# Nanobody variants against mouse N-myc-interactor

The target was the NID domain of N-myc-interactor from Mus musculus.

Target sequence: RSAVITFVETGVVDKILKKKTYPLYMNQKCHSVAVSPCIERCLEKYQVFSAVSKKTVLLTGLEGIPVDEETGEDLLNIHFQRKNNGGGEVEV

Starting nanobody (VHH), numbered sequentially along the chain: QLQLVESGGGLVQAGGSMRLSCAASGTDIPSLMGWHRQAPGKQRELVAKILGDNILYDDSVKGRFTISRDNTKNTVYLQMNSLKVEDTAVYYCAAIFDSGNAGRYWGQGTQVTVSS

The two are predicted to dock like this:
Amino acid sequence: RSAVITFVETGVVDKILKKKTYPLYMNQKCHSVAVSPCIERCLEKYQVFSAVSKKTVLLTGLEGIPVDEETGEDLLNIHFQRKNNGGGEVEV
Amino acid sequence: QLQLVESGGGLVQAGGSMRLSCAASGTDIPSLMGWHRQAPGKQRELVAKILGDNILYDDSVKGRFTISRDNTKNTVYLQMNSLKVEDTAVYYCAAIFDSGNAGRYWGQGTQVTVSS
């Protein structure tokens, strides 16, 4: 299971990617969430290009989080909006 | 202890307007608030949510509905304009906290009926 987080400003992704994992505390448990670059595919002039997103990160390691998908995505957006995580304003 | 209390629902003619309110009680302030709706025979679906300054609307309500939040009153609002018969549903306030027992909390719901 994976999710993406998209930030309003482009500089935030670089800050978030300085760590490979982030602790997410839920229901008295620590869930380790892995963060990696999000690769976007673009079609331009008969060719497909892959590019690292300037605004979006990929989150993995979400299988143990004990909530439905919609709630989980909202909790992840809340977590990564916090200043303590190097994050910033997110697009919901 | 958290309670979400909706108000403002009722009967309205198509093309009309209505404003829903939801006050959150308790000592904690929700990180995210929003509105869902459930029409007869359908699943409960997102209408709008607000996280800080960021807002998401379902495509079916964009341009017609406006969500806003007053943190001094711990209250979220849904202004519904240009109402259509298909907007008829029970509207639920929702809130998410990221501390303690994380999860989405629901109000009791308020009926909105749009007549043609």

All structures and effects on binding described here were computed, and none was tested experimentally.

## 1. D98W/G100T

Predicted binding after D98W/G100T was about the same as for the starting design, which remained the reference. In the binder's CDR3, Asp98 had packed against target Ile78 and formed a salt bridge with target Arg82. Trp98 lay against both, so added packing may have offset the lost charge pair. Binder Thr100, like the glycine before it, only grazed the target near Asn27.

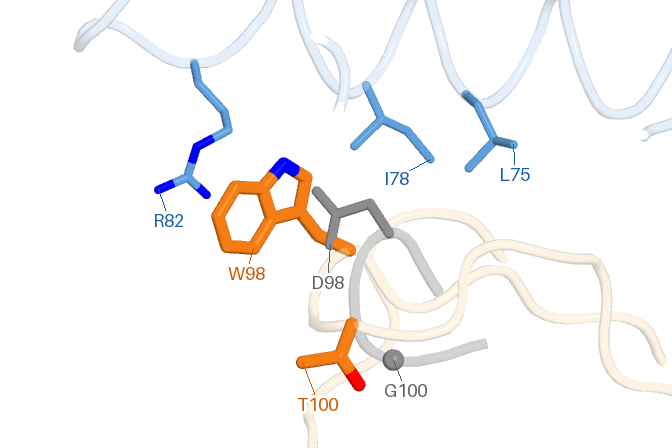
D98W/G100T near target Leu75, Ile78 and Arg82, with old side chains in gray, new ones in orange and target residues in blue. Only one of the repeated predictions is pictured each time, with dashes for its possible hydrogen bonds; only those that persist from model to model count as bonds in the text.

## 2. L32K

Under L32K, predicted affinity fell sharply, and the edit was dropped. Leu32 in the binder's CDR1 had rested against Asp74 on the target's helix, whereas the lysine variant could not be placed with confidence. Lysine beside aspartate looks attractive, but burying a charge costs its interactions with water, and binder Lys49 and Arg104 already paired with that aspartate.

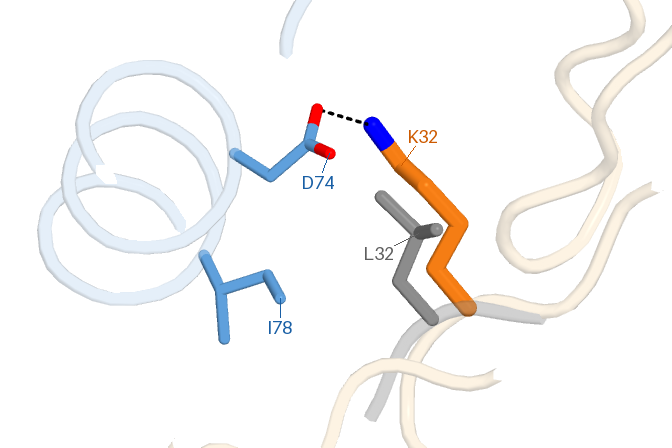
L32K, shown with target Asp74 and Ile78.

## 3. D98W

Given D98W alone, the binder was expected to bind much as before, so the reference stood. The salt bridge to target Arg82 disappeared, while the tryptophan spread across target Leu24, Leu75, Ile78, His79 and Arg82, and its backbone hydrogen-bonded to that arginine. A broad aromatic contact was apparently worth about as much as the aspartate's interactions.

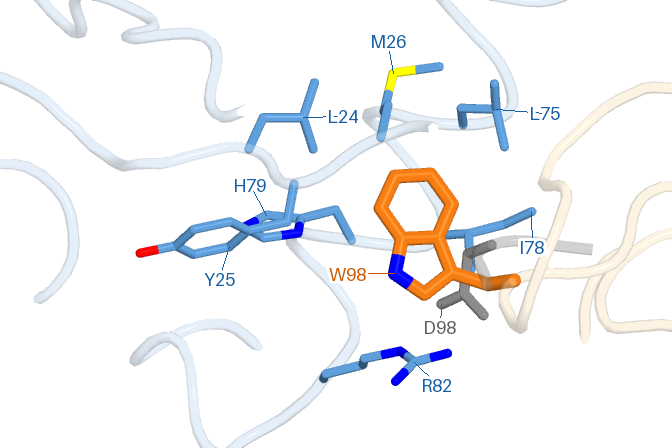
D98W among target residues including Leu24, Leu75, Ile78, His79 and Arg82.

## 4. L56R

Binding after L56R was predicted to improve, and this variant became the reference. In the binder's CDR2, Leu56 had simply leaned on target Val92. Arg56 preserved that contact and added a hydrogen bond to the valine's backbone. Arginine combines a long hydrocarbon stem with a positive tip, which plausibly suited the acidic end of the target chain.

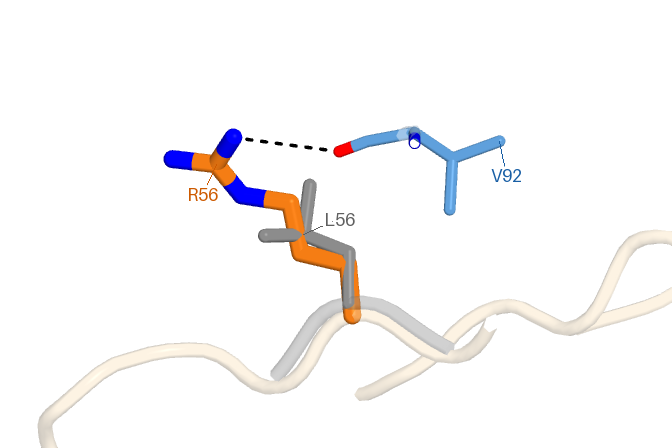
L56R beside target Val92.

## 5. F97Y

Under F97Y, computed affinity held steady, and the edit was not kept. Phe97 in the binder's CDR3 had only brushed target Leu75, and tyrosine did the same. The extra hydroxyl seemed to have nothing on the target to engage.

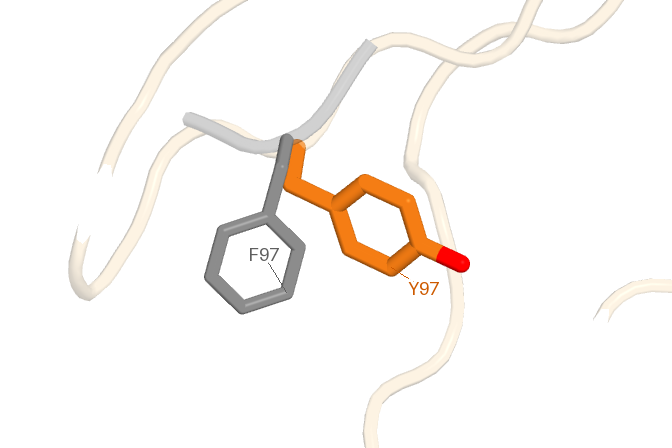
F97Y, with no target residue near enough to draw.

## 6. L32R

Given L32R, the binder was expected to bind far worse, so it kept Leu32. The leucine's contact with target Asp74 gave way to a complex with no reliable arrangement. Together with the lysine result, this suggested that a long, positive side chain fitted poorly here despite the neighboring acid.

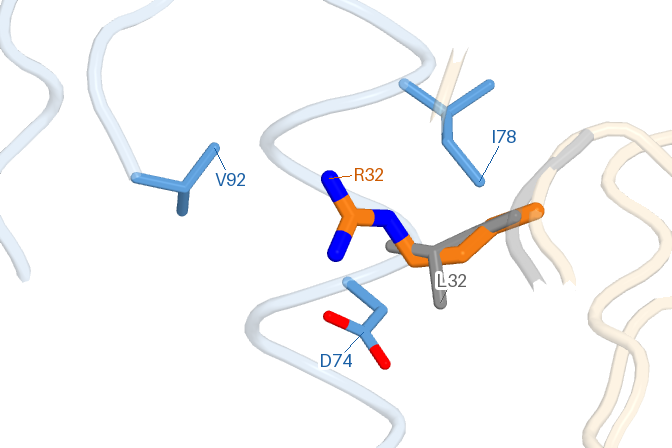
L32R, shown with target Asp74, Ile78 and Val92.

## 7. R56E/A102G

Modeled binding after R56E/A102G was reduced, and both edits were discarded. Binder Glu56 lost the arginine's hydrogen bond to target Val92 and scarcely reached that residue, while binder Asn54 let go of target Glu89. In CDR3, Gly102 lacked the backbone hydrogen bond that Ala102 had made to target Asn27, although binder Asn101 gained one. Repulsion from the acidic target loop or a looser CDR3 could have been responsible, but neither edit was tried alone.

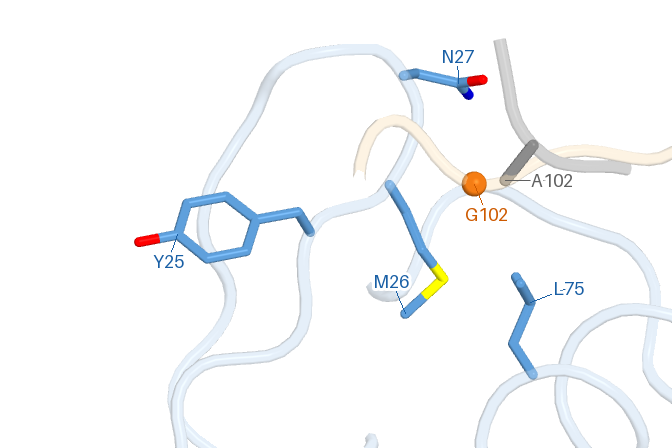
A102G near target Tyr25, Met26, Asn27 and Leu75.

## 8. G100P

Under G100P, predicted affinity stayed level, leaving the reference in place. Where binder Gly100 had skimmed target Asn27 and Gln28, the proline variant showed backbone-to-backbone hydrogen bonding. Elsewhere, binder Arg104 exchanged its salt bridge with target Glu70 for a hydrogen bond to that residue's backbone. The gains and losses may have canceled.

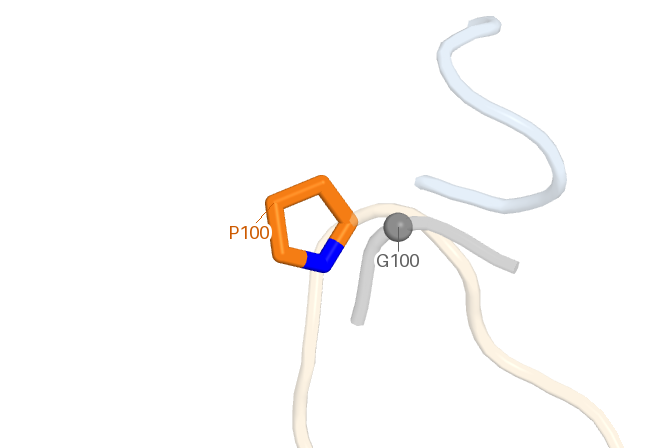
G100P, with no target residue within drawing range.

## 9. D98Y

Given D98Y, the binder was predicted to bind no differently, and it retained Asp98. Tyrosine gave up the salt bridge to target Arg82, settled against target Leu24, Ile78, His79 and Arg82, and hydrogen-bonded to the histidine. As with tryptophan, trading a charge pair for an aromatic surface appeared to be an even exchange.

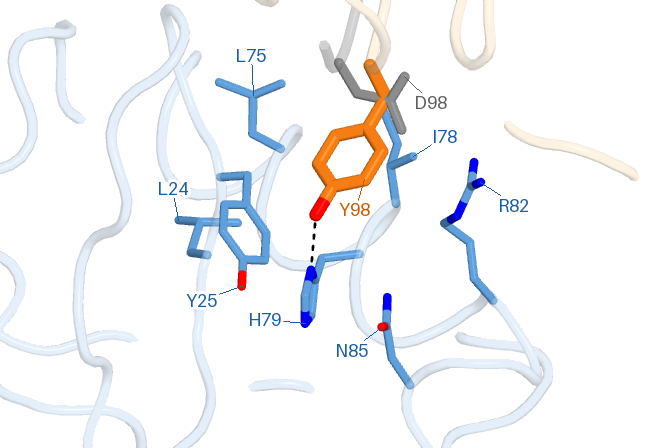
D98Y among target residues including Leu24, Ile78, His79 and Arg82.

## 10. R56K

Computed binding after R56K was essentially unchanged, so the binder kept Arg56. Lysine still lay against target Val92 but made no hydrogen bond to its backbone. That bond was therefore probably dispensable. A long, positive side chain better explained why arginine and lysine fared alike, with leucine and the glutamate-bearing variant behind.

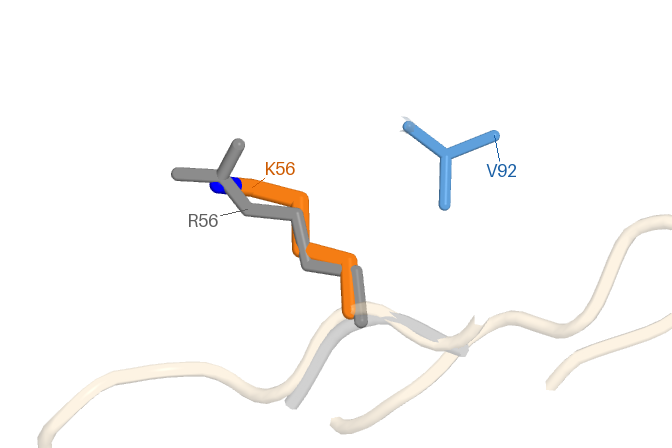
R56K beside target Val92.

## 11. K49N/I96D

Under K49N/I96D, predicted affinity dropped steeply, and the pair was rejected. Lys49 in the binder's CDR2 had formed a salt bridge with target Asp74, and Ile96 in CDR3 had covered target Asp74, Leu75 and Ile78. The variant had no dependable placement. Removing a positive partner and setting an acid against an acidic, partly hydrophobic patch could each have hurt, though their shares could not be separated.

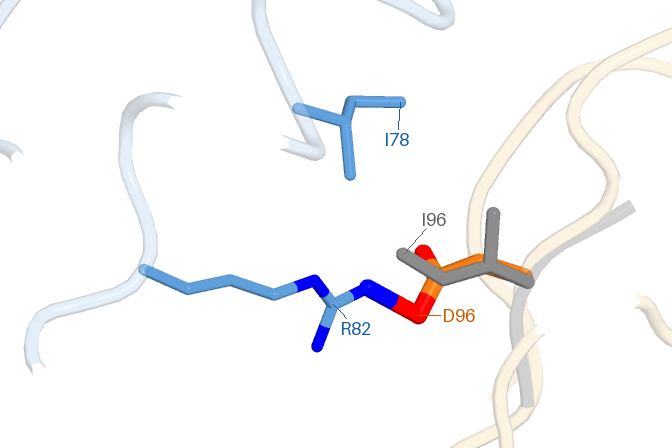
I96D with target Ile78 and Arg82, the old binder superimposed on the new pose.

## 12. K49W

Given K49W, the binder was expected to bind far more weakly, and it kept Lys49. Again the bound position was too uncertain for new contacts to be read. Tryptophan could not replace the salt bridge to target Asp74, and its bulk may also have crowded the site. This single edit pointed to binder position 49 as important in its own right.

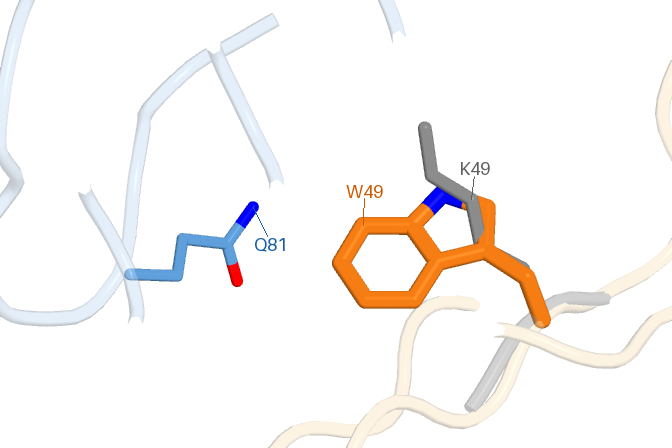
K49W with target Gln81, the old binder overlaid on the new pose.

## 13. S31A

Predicted binding after S31A improved slightly, making this variant the reference. Both serine and alanine at this CDR1 position sat against target Ile78, so the contacts alone did not explain the gain. Removing a hydroxyl beside a hydrophobic side chain may have made the spot easier to bury.

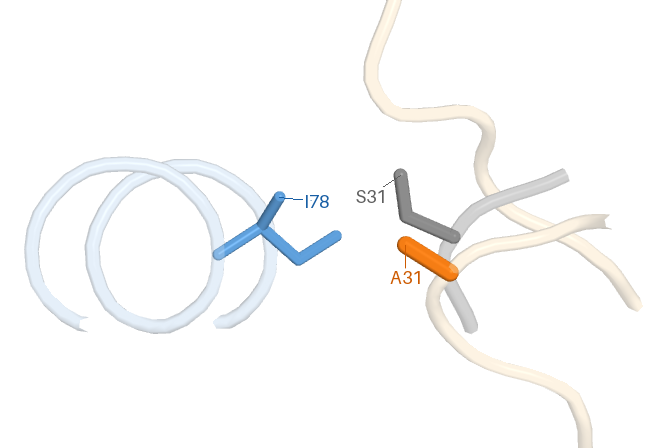
S31A beside target Ile78.

## 14. N54T

Under N54T, modeled affinity hardly moved, and the edit was not carried forward. Asn54 in the binder's CDR2 had touched target Glu89 and Val90, hydrogen-bonding to the glutamate and to the valine's backbone. Threonine kept only the backbone bond but extended its packing to target Glu91. The backbone of binder Asp53 picked up a bond to target Glu89, perhaps compensating.

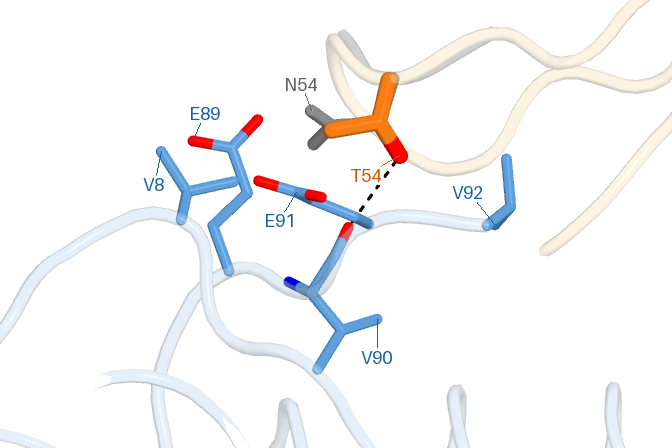
N54T with target Val8 and Glu89 through Val92.

## 15. N54S/N101T

Given N54S/N101T, the binder was predicted to bind slightly better, and both edits entered the reference. Binder Ser54 left the asparagine's partners, target Glu89 and Val90, to nestle against target Glu91 and Val92 and hydrogen-bond to the latter's backbone. A small polar side chain may have fitted that stretch more easily. In CDR3, Thr101 made only glancing contact with target Asn27, as Asn101 had.

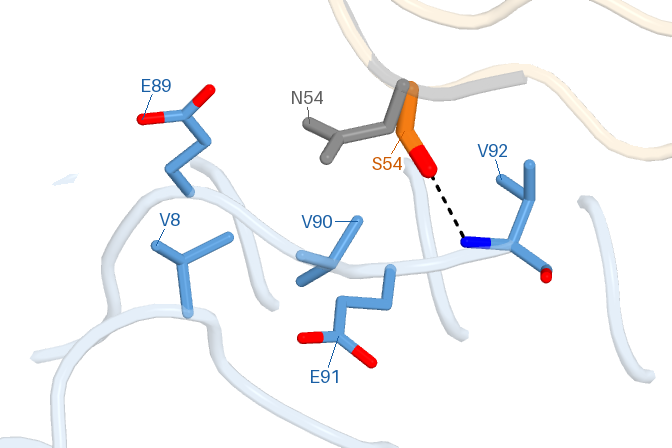
N54S with target Val8 and Glu89 through Val92.

## 16. I96V

Binding after I96V was predicted to be about the same, and the binder retained Ile96. In the reference, isoleucine contacted target Asp74 and Ile78, whereas valine met target Leu75 and Ile78. The shorter side chain was still branched and hydrophobic, which seemed sufficient for this face of the helix.

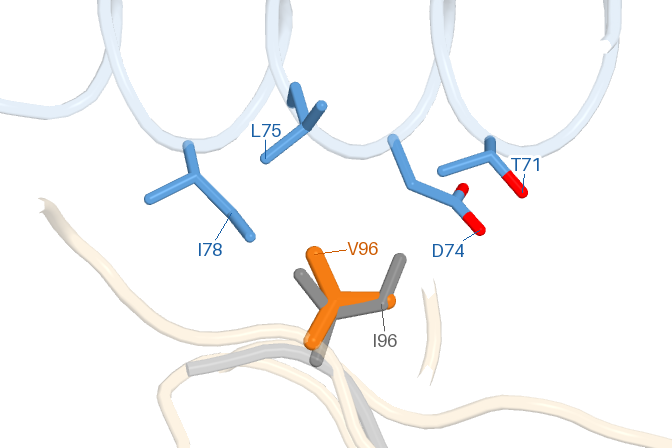
I96V facing target Thr71, Asp74, Leu75 and Ile78.

## 17. I96W/D98L

Under I96W/D98L, computed affinity went down markedly, and neither edit was kept. Binder Trp96 reached target Thr71 and Leu75 as well as Asp74 and Ile78, and hydrogen-bonded to the aspartate. Binder Leu98 replaced the salt bridge to target Arg82 with packing against that residue and target Ile78. Meanwhile, binder His36 and Arg104 lost their packing against target Glu70 and Thr71, respectively.

Because position 98 had tolerated other uncharged residues, excess bulk at 96 was the likelier cause, although no variant isolated it.

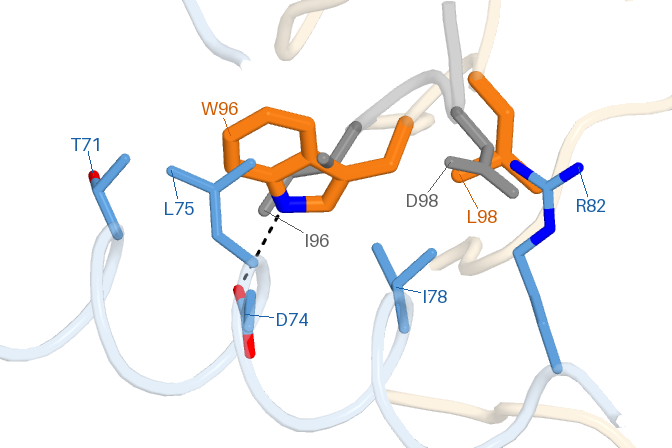
I96W/D98L with target Thr71, Asp74, Leu75, Ile78 and Arg82.

## 18. T101N

Given T101N, the binder was expected to bind about equally well, so it kept Thr101. The restored asparagine stayed at the fringe of the interface, near target Asn27 and Gln28, while binder Ala102 gained contact with target Met26 and Leu75. Since this reversal left Ser54 in place, it suggested that N54S had supplied the slight gain in variant 15.

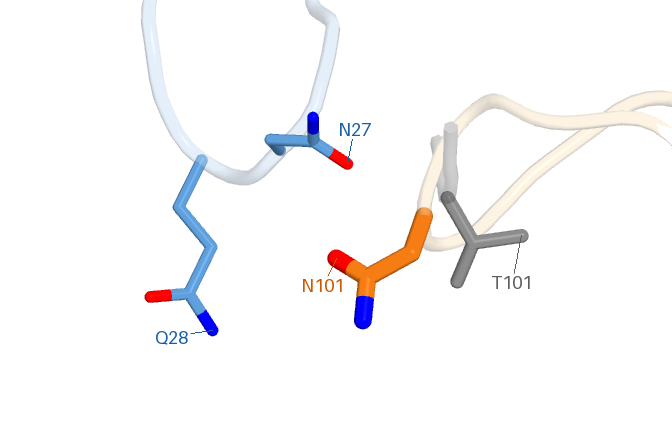
T101N near target Asn27 and Gln28.

## The resulting design

The best design overall was variant 15, carrying S31A/N54S/L56R/N101T. It was predicted to bind far better than the start, and its interface was modeled with moderate confidence.

Final sequence: QLQLVESGGGLVQAGGSMRLSCAASGTDIPALMGWHRQAPGKQRELVAKILGDSIRYDDSVKGRFTISRDNTKNTVYLQMNSLKVEDTAVYYCAAIFDSGTAGRYWGQGTQVTVSS

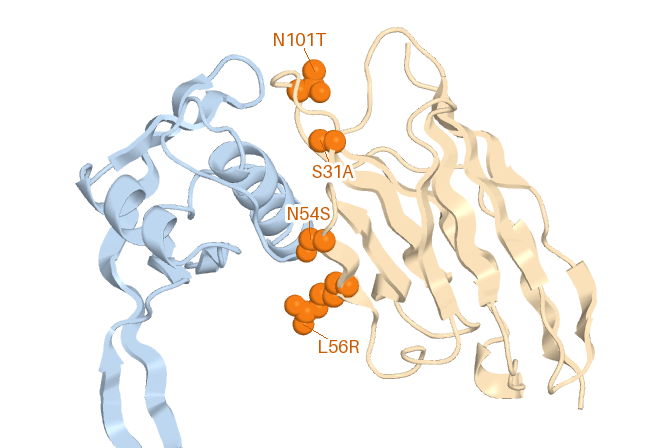
The whole final complex, with the target in pale blue, the binder in pale orange and side chains that differ from the start as orange spheres.

## What the predictions favored

The predictions favored a binder that met the target helix with both charge pairs and compact hydrophobic side chains. Binder Lys49 paired with target Asp74, binder Arg104 paired with target Glu70 and Asp74, and framework His36 hydrogen-bonded to target Glu70. Around them, binder Ala31, Leu32, Leu51 and Ile96 covered the surface at target Asp74 and Ile78. Binder His36, Leu51 and Arg104 were never edited, so their roles were inferred from contacts alone.

At the target's acidic terminal loop, the models preferred arginine or lysine at binder position 56 and, slightly, serine at 54. Binder position 96 accepted isoleucine or valine, and 98 accepted aspartate, tryptophan or tyrosine. Edits at the peripheral positions 97, 100 and 101 made little difference.

The changes to avoid were a positive side chain at binder position 32 and replacement of Lys49. Paired edits also cautioned against an acid at 56 and an acid or a bulky ring at 96, even when the ring touched more of the target.